Mutations in a minibinder against Stage 0 sporulation protein A

The target is Stage 0 sporulation protein A (Spo0A).

Target sequence: MRARTRDFLRSLNIGPWLIGFNMLGDAIDAAEGQHSGGLIGCYDYLSGKYGRDRKRLDDDIRRAVGIAWREQCHVMEKVMGRPLNRPPSPKDFIYAAAEYLNQIEEEEMMN

Starting binder sequence: NPPGSPAAQMKLVKKAILIMLPVVKKYGIKKARKIADKFLNKSFEKLKKAFPKADLSFENFANFVLEEAEELKKALQ

In silico complex, binder last:
Amino acid sequence: MRARTRDFLRSLNIGPWLIGFNMLGDAIDAAEGQHSGGLIGCYDYLSGKYGRDRKRLDDDIRRAVGIAWREQCHVMEKVMGRPLNRPPSPKDFIYAAAEYLNQIEEEEMMN
Amino acid sequence: NPPGSPAAQMKLVKKAILIMLPVVKKYGIKKARKIADKFLNKSFEKLKKAFPKADLSFENFANFVLEEAEELKKALQ
């Protein structure tokens, strides 16, 4: 997991001691260089890395996303670009977070 | 039941970080992990008892405690 991704996830108060923290961070890093279809390969990679089937992996990540939504809803809304009356899906959040972190990186390079 | 509050969990995690600080200072992070295995397991069991529905990982807990103790060591130098 990249330091930028870890720092971002810590800002969401997910709790780095939870299983889903590392899984979510690895998913975001894998999605950065991928577009549609890359998430399936990402989940297969993570399934092998964590020794969990894809359903359990998705459940672990979904719980972590739910924590972030409850703890830092307005940060989640900024990342998603829309109001959130419920937690976003893992897929939507992973892609949005990867794009959000890339935009911040590009803005830092321009300044 | 949703997982317990991250702030409540962090209280127990902070205690472990502070106890591990002198161990990390003396032995470095890799040796501290081996030396403190019984303590880290006992601390994790206390965390599990307090938050039985939280999706806790011992490995994530141990790594975080040691890394934060290392960061505190650097900040105090």
């Amino acid at each position: 997991m990249r330091a930028r991704t870890r720092d971002f996830l810590r800002s969401l108060n997910i709790g780095p001691w939870l299983i889903g923290f590392n899984m979510l961070g690895d998913a975001i890093d894998a999605a950065e260089g991928q577009h549609s279809g890359g998430l399936i390969g990402c989940y297969d990679y993570l399934s092998g890395k964590y020794g969990r089937d894809r359903k359990r992996l998705d459940d672990d990540i979904r719980r972590a996303v739910g924590i972030a939504w409850r703890e830092q809803c307005h940060v989640m809304e900024k990342v998603m670009g829309r109001p959130l009356n419920r937690p976003p899906s893992p897929k939507d959040f992973i892609y949005a977070a990867a794009e959000y972190l890339n935009q911040i990186e590009e803005e830092e390079m321009m300044n | 039941n949703p997982p317990g509050s991250p702030a409540a969990q962090m209280k127990l995690v902070k205690k472990a970080i502070l106890i591990m600080l002198p161990v990390v200072k003396k032995y470095g992070i890799k040796k501290a992990r081996k030396i403190a295995d019984k303590f880290l397991n006992k601390s994790f069991e206390k965390l599990k008892k307090a938050f039985p529905k939280a999706d806790l990982s011992f490995e994530n807990f141990a790594n975080f405690v040691l890394e934060e103790a290392e960061e505190l060591k650097k900040a105090l130098q």

All structures and effects on binding described here come from computer prediction, not from measurement.

Phe61→Ile, in the binder's third helix, is predicted to bind far more weakly than the starting design. Phe61 packs against the target's Trp17, whereas the mutant has no reliable docked structure. A shorter, branched side chain probably cannot replace the broad aromatic surface offered to the tryptophan. The starting design remains the incumbent, the best so far and the one each new mutant is built on and compared with.

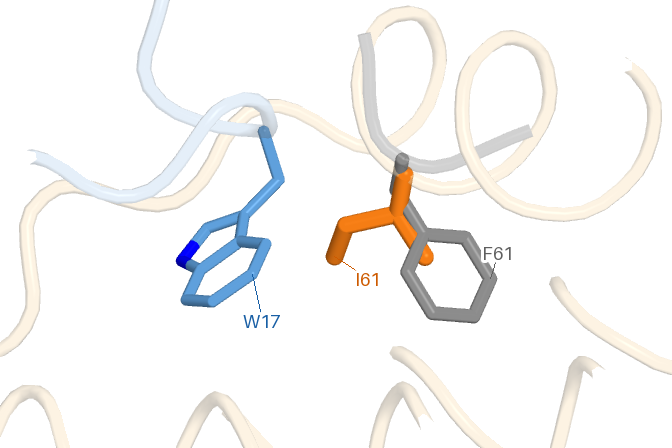
Phe61→Ile beside target Trp17, with the old side chain in gray, the new one in orange and the target in blue. Here and below, any dashes link polar atoms that lie close in one sampled model; a bond that most other predictions lack is treated as absent in the text.

Leu56→Asn, in the binder loop preceding the third helix, is predicted to diminish binding sharply. The leucine only grazes target Trp17 and Leu18. The asparagine hydrogen-bonds to target Asn22 and the backbone from Pro16 to Leu18, but the binder shifts, losing Gln9's hydrogen bond and Val13's packing with target Trp17, and Pro6's contact with target Glu71. The new bonds apparently do not repay that displacement.

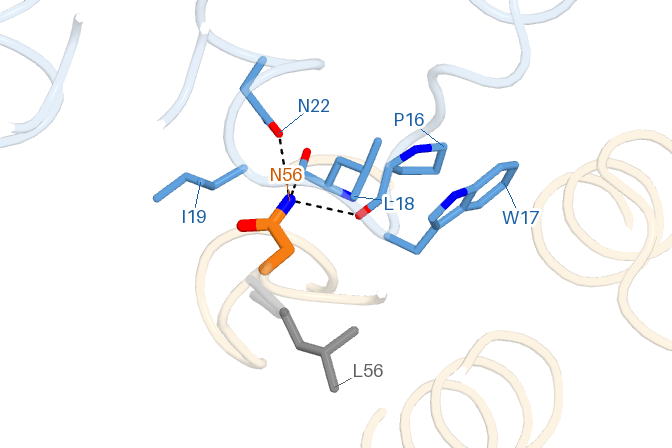
Leu56→Asn with target Pro16, Trp17, Leu18, Ile19 and Asn22.

Asp55→Trp, in the same loop, is predicted to bind much more weakly. The aspartate pairs backbone to backbone with target Ile19, packs against it and forms a salt bridge with target Arg63, despite the like charge of target Asp60 nearby. The mutant cannot be placed with confidence; the large double ring may simply not fit.

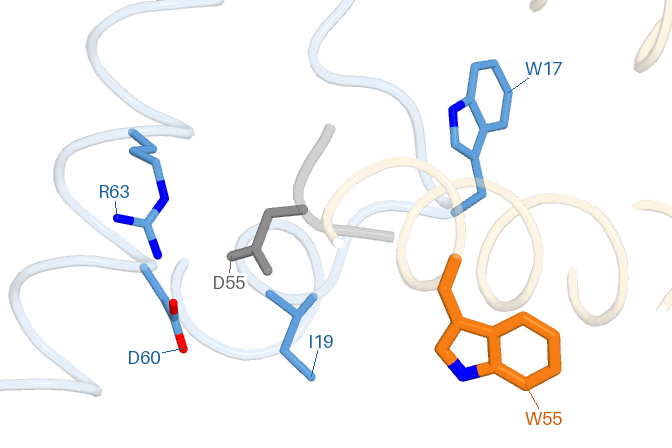
Asp55→Trp, overlaid on the earlier design's pose, with target Trp17, Ile19, Asp60 and Arg63.

Phe58→Tyr, in the binder's third helix, is predicted to boost binding and becomes the incumbent. Neither ring makes steady contact with the target, so the contacts do not explain the gain. The added hydroxyl might act through the binder's own fold.

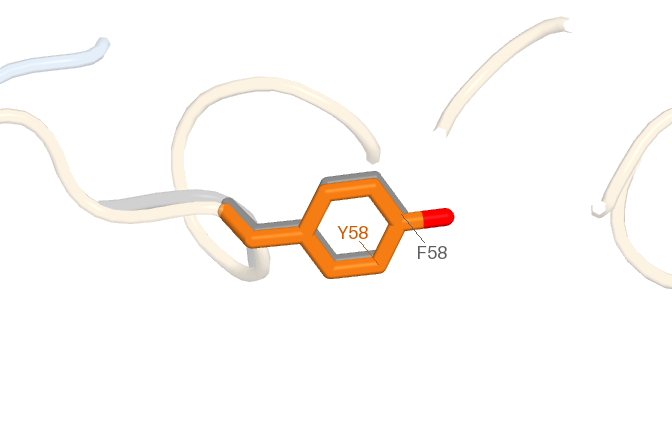
Phe58→Tyr, with no target residue close enough to draw.

With Gln9→Ala, in the binder's first helix, predicted binding is far weaker. The glutamine both hydrogen-bonds to and packs against target Trp17, while alanine has no lasting target contact. Binder Leu47 and Phe51 pick up hydrophobic contacts, but binder Asn60 loses its hold on target Trp17 and Leu18. Gln9 seems to help position the surrounding interface.

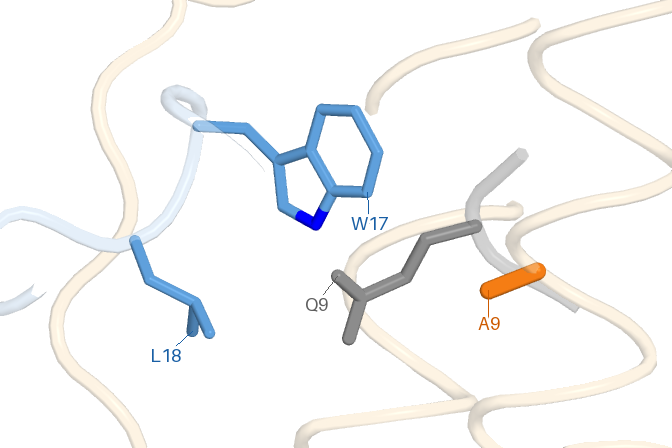
Gln9→Ala with target Trp17 and Leu18.

Ser57→Leu, in the binder loop, is predicted to bind more weakly. Serine packs on target Ile19 and makes a backbone hydrogen bond with target Trp17. Leucine packs on both but loses that bond, and the binder shifts, pulling Gln9 and Val13 out of their contacts with the tryptophan. Backbone alignment appears to matter more here than added hydrophobic surface.

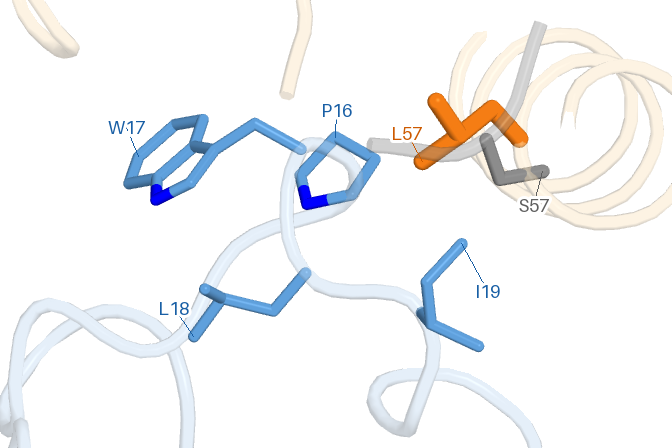
Ser57→Leu with target Pro16, Trp17, Leu18 and Ile19.

Ser57→Asp is predicted to bind more tightly, and it joins Tyr58 in the incumbent. Aspartate keeps the backbone bond to target Trp17 and the packing on Ile19, so no new contact accounts for the gain. Short polar side chains often cap the start of a helix, and aspartate's charge may do this better for the third helix.

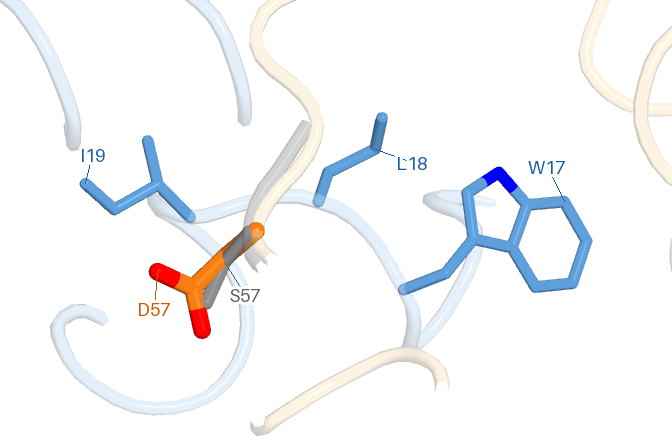
Ser57→Asp with target Trp17, Leu18 and Ile19.

Phe64→Leu, in the binder's third helix, is predicted to diminish binding greatly. In the incumbent, the ring rests against target Arg10, Pro16 and Trp17; with leucine, no dependable complex emerges. A flat aromatic face suits all of these partners, and hydrophobicity alone seems insufficient.

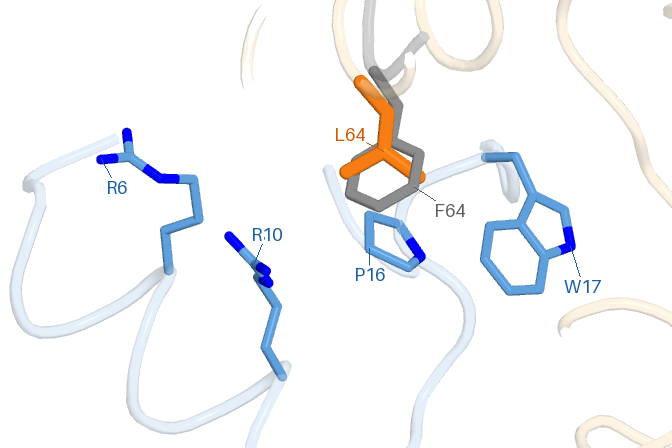
Phe64→Leu with target Arg6, Arg10, Pro16 and Trp17.

Phe64→Met is predicted to bind far more weakly as well, and its placement on the target is uncertain. Methionine is long and flexible but has no ring to lay against target Pro16 and Trp17. Together, the two mutants suggest that this site needs phenylalanine's shape.

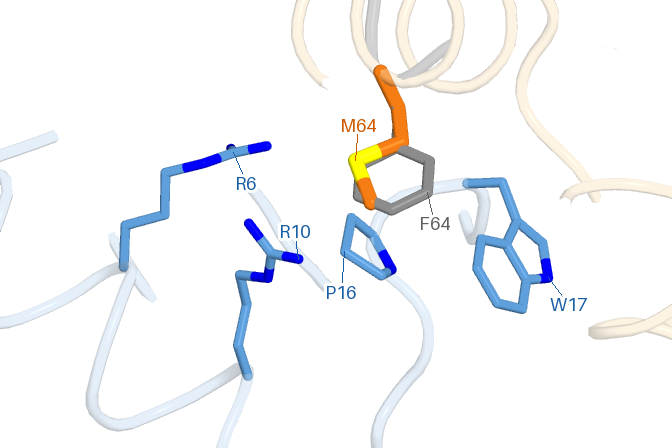
Phe64→Met, overlaid on the earlier design's pose, with target Arg6, Arg10, Pro16 and Trp17.

For Glu68→Lys, a turn further along that helix, the prediction is much weaker binding. A salt bridge with target Arg10 gives way to neighboring positive charges. Binder Glu67 takes over the bridge, but binder Phe61 loses its packing on target Trp17. Repulsion at this edge may thus disturb the aromatic center.

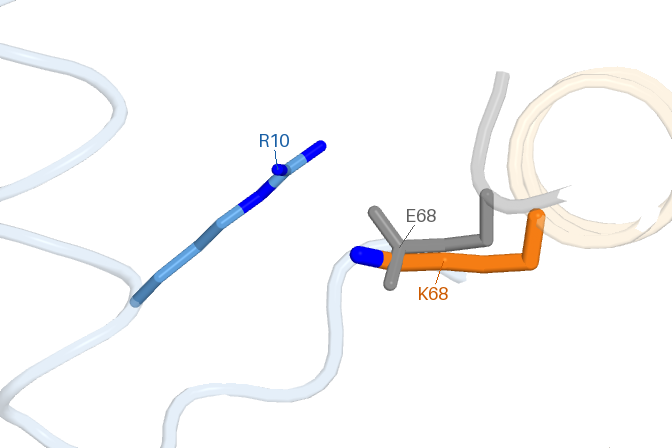
Glu68→Lys with target Arg10.

Glu67→Ile leaves predicted binding about the same, and the incumbent stands. The binder's glutamate forms a salt bridge with target Arg6, while isoleucine makes no steady target contact. This bridge appears dispensable, as exposed ion pairs often are when water competes for both charges.

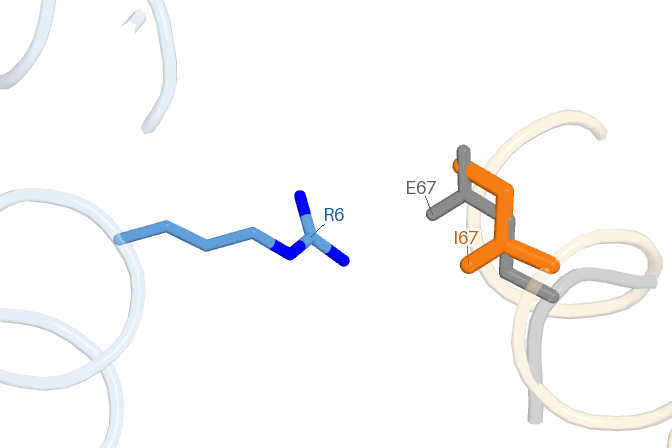
Glu67→Ile with target Arg6.

Pro6→Lys, in the binder's first helix, is predicted to diminish binding substantially. Proline packs against target Glu71. The lysine forms no salt bridge with that glutamate, instead hydrogen-bonding to target Asn13 and packing on Asn13 and Trp17. Losing the Glu71 contact, or proline's rigidity, may outweigh these additions.

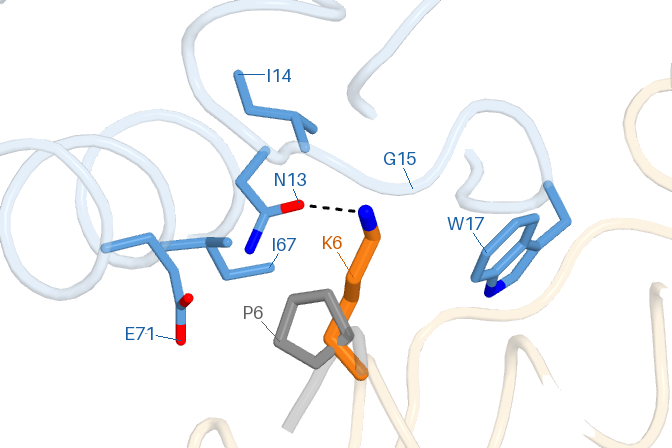
Pro6→Lys with target Asn13, Ile14, Gly15, Trp17, Ile67 and Glu71.

Asp55→Tyr is predicted to bind about as tightly as the incumbent and is not carried forward. Tyrosine keeps the backbone bond with target Ile19, though not the packing, and trades the salt bridge to target Arg63 for a hydrogen bond while still lying against it. The like-charge pairing with target Asp60 also disappears. Negative charge therefore seems optional, and tryptophan's trouble probably lies in its particular size and shape.

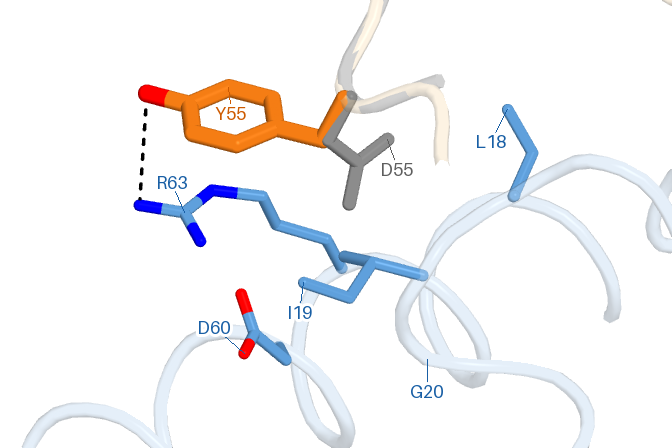
Asp55→Tyr with target Leu18, Ile19, Gly20, Asp60 and Arg63.

Asp55→Pro is predicted to diminish binding. Proline preserves the backbone bond with target Ile19 and packs on target Leu18, Ile19 and Ile67, but gives up contact with Arg63. Since aspartate and tyrosine both engage that arginine, a polar interaction with it seems worth more than extra hydrophobic packing.

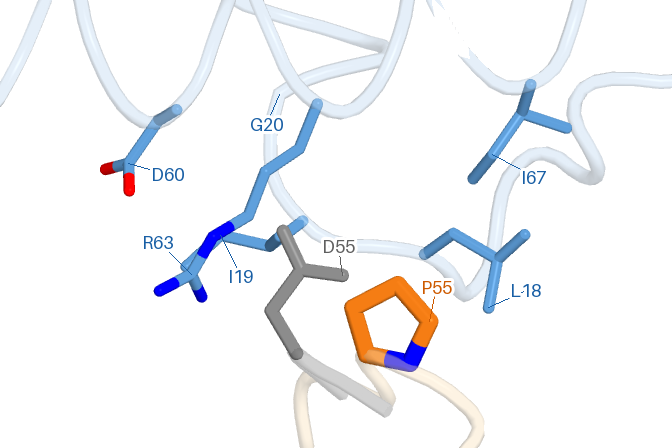
Asp55→Pro with target Leu18, Ile19, Gly20, Asp60, Arg63 and Ile67.

Gln9→Ser is predicted to bind far more weakly. Where glutamine bonds to and packs against target Trp17, serine leaves the complex without a well-defined arrangement. Serine can hydrogen-bond but, like alanine, is probably too short to do glutamine's job.

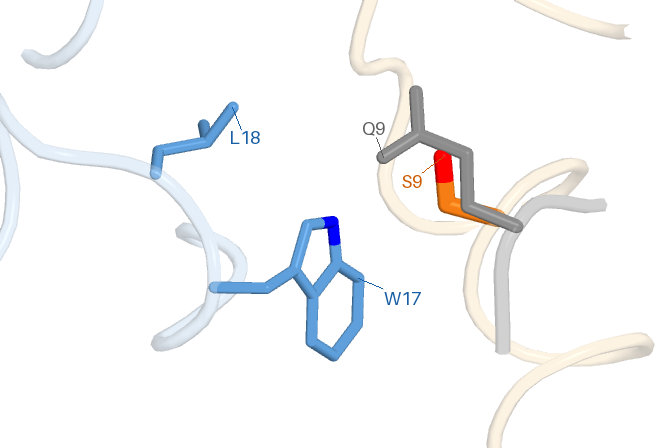
Gln9→Ser with target Trp17 and Leu18.

Glu45→Lys, in the binder's second helix, makes no appreciable difference to predicted binding and is not kept. Neither side chain steadily touches the target, which likely explains why this charge reversal is tolerated.

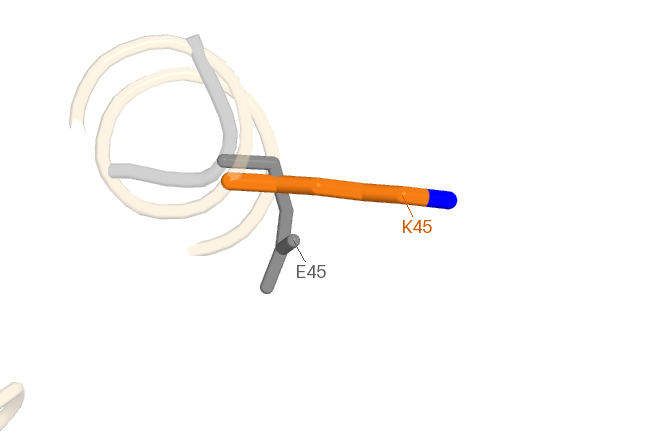
Glu45→Lys, with no target residue near enough to show.

The best design overall is Ser57→Asp/Phe58→Tyr. It has a confidently modelled interface and is predicted to bind far more tightly than the starting design.

Final binder sequence: NPPGSPAAQMKLVKKAILIMLPVVKKYGIKKARKIADKFLNKSFEKLKKAFPKADLDYENFANFVLEEAEELKKALQ

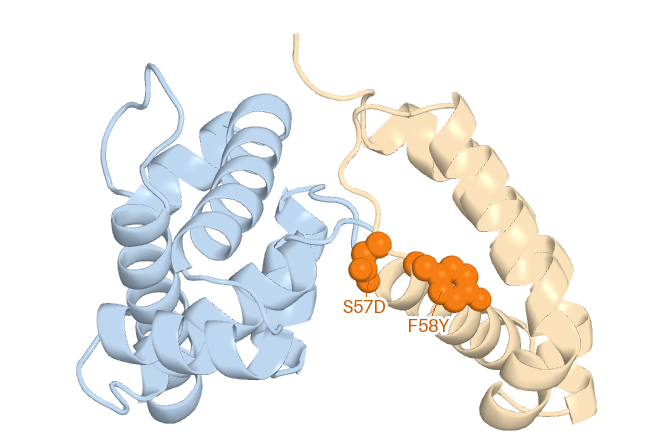
The final complex, with the target in pale blue, the binder in pale orange and the side chains of Ser57→Asp/Phe58→Tyr as orange spheres.

The predictions favor a binder that surrounds the target's Trp17. That means aromatic rings at binder positions 61 and 64, and a long polar side chain, glutamine, at position 9. Binder Met10, Val13 and Asn60 complete the enclosure, although they were not varied. On the flanks, the predictions favor keeping binder Pro6 against target Glu71 and an acidic residue at binder position 68 facing target Arg10.

In the binder loop, the favored arrangement has backbone hydrogen bonds from position 55 to target Ile19 and from position 57 to target Trp17. Position 55 suits aspartate or tyrosine, either of which engages target Arg63, while position 56 does better as leucine than asparagine. Asp57 and Tyr58 each improve predicted binding without a new contact of their own, and binder positions 45 and 67 tolerate the changes tried.

The predictions argue against shortening binder Gln9, replacing the interface phenylalanines with aliphatic residues, putting tryptophan or proline at binder position 55, and placing positive charge beside target Arg10. They also disfavor gaining local contacts at the cost of shifting the binder's grip on Trp17.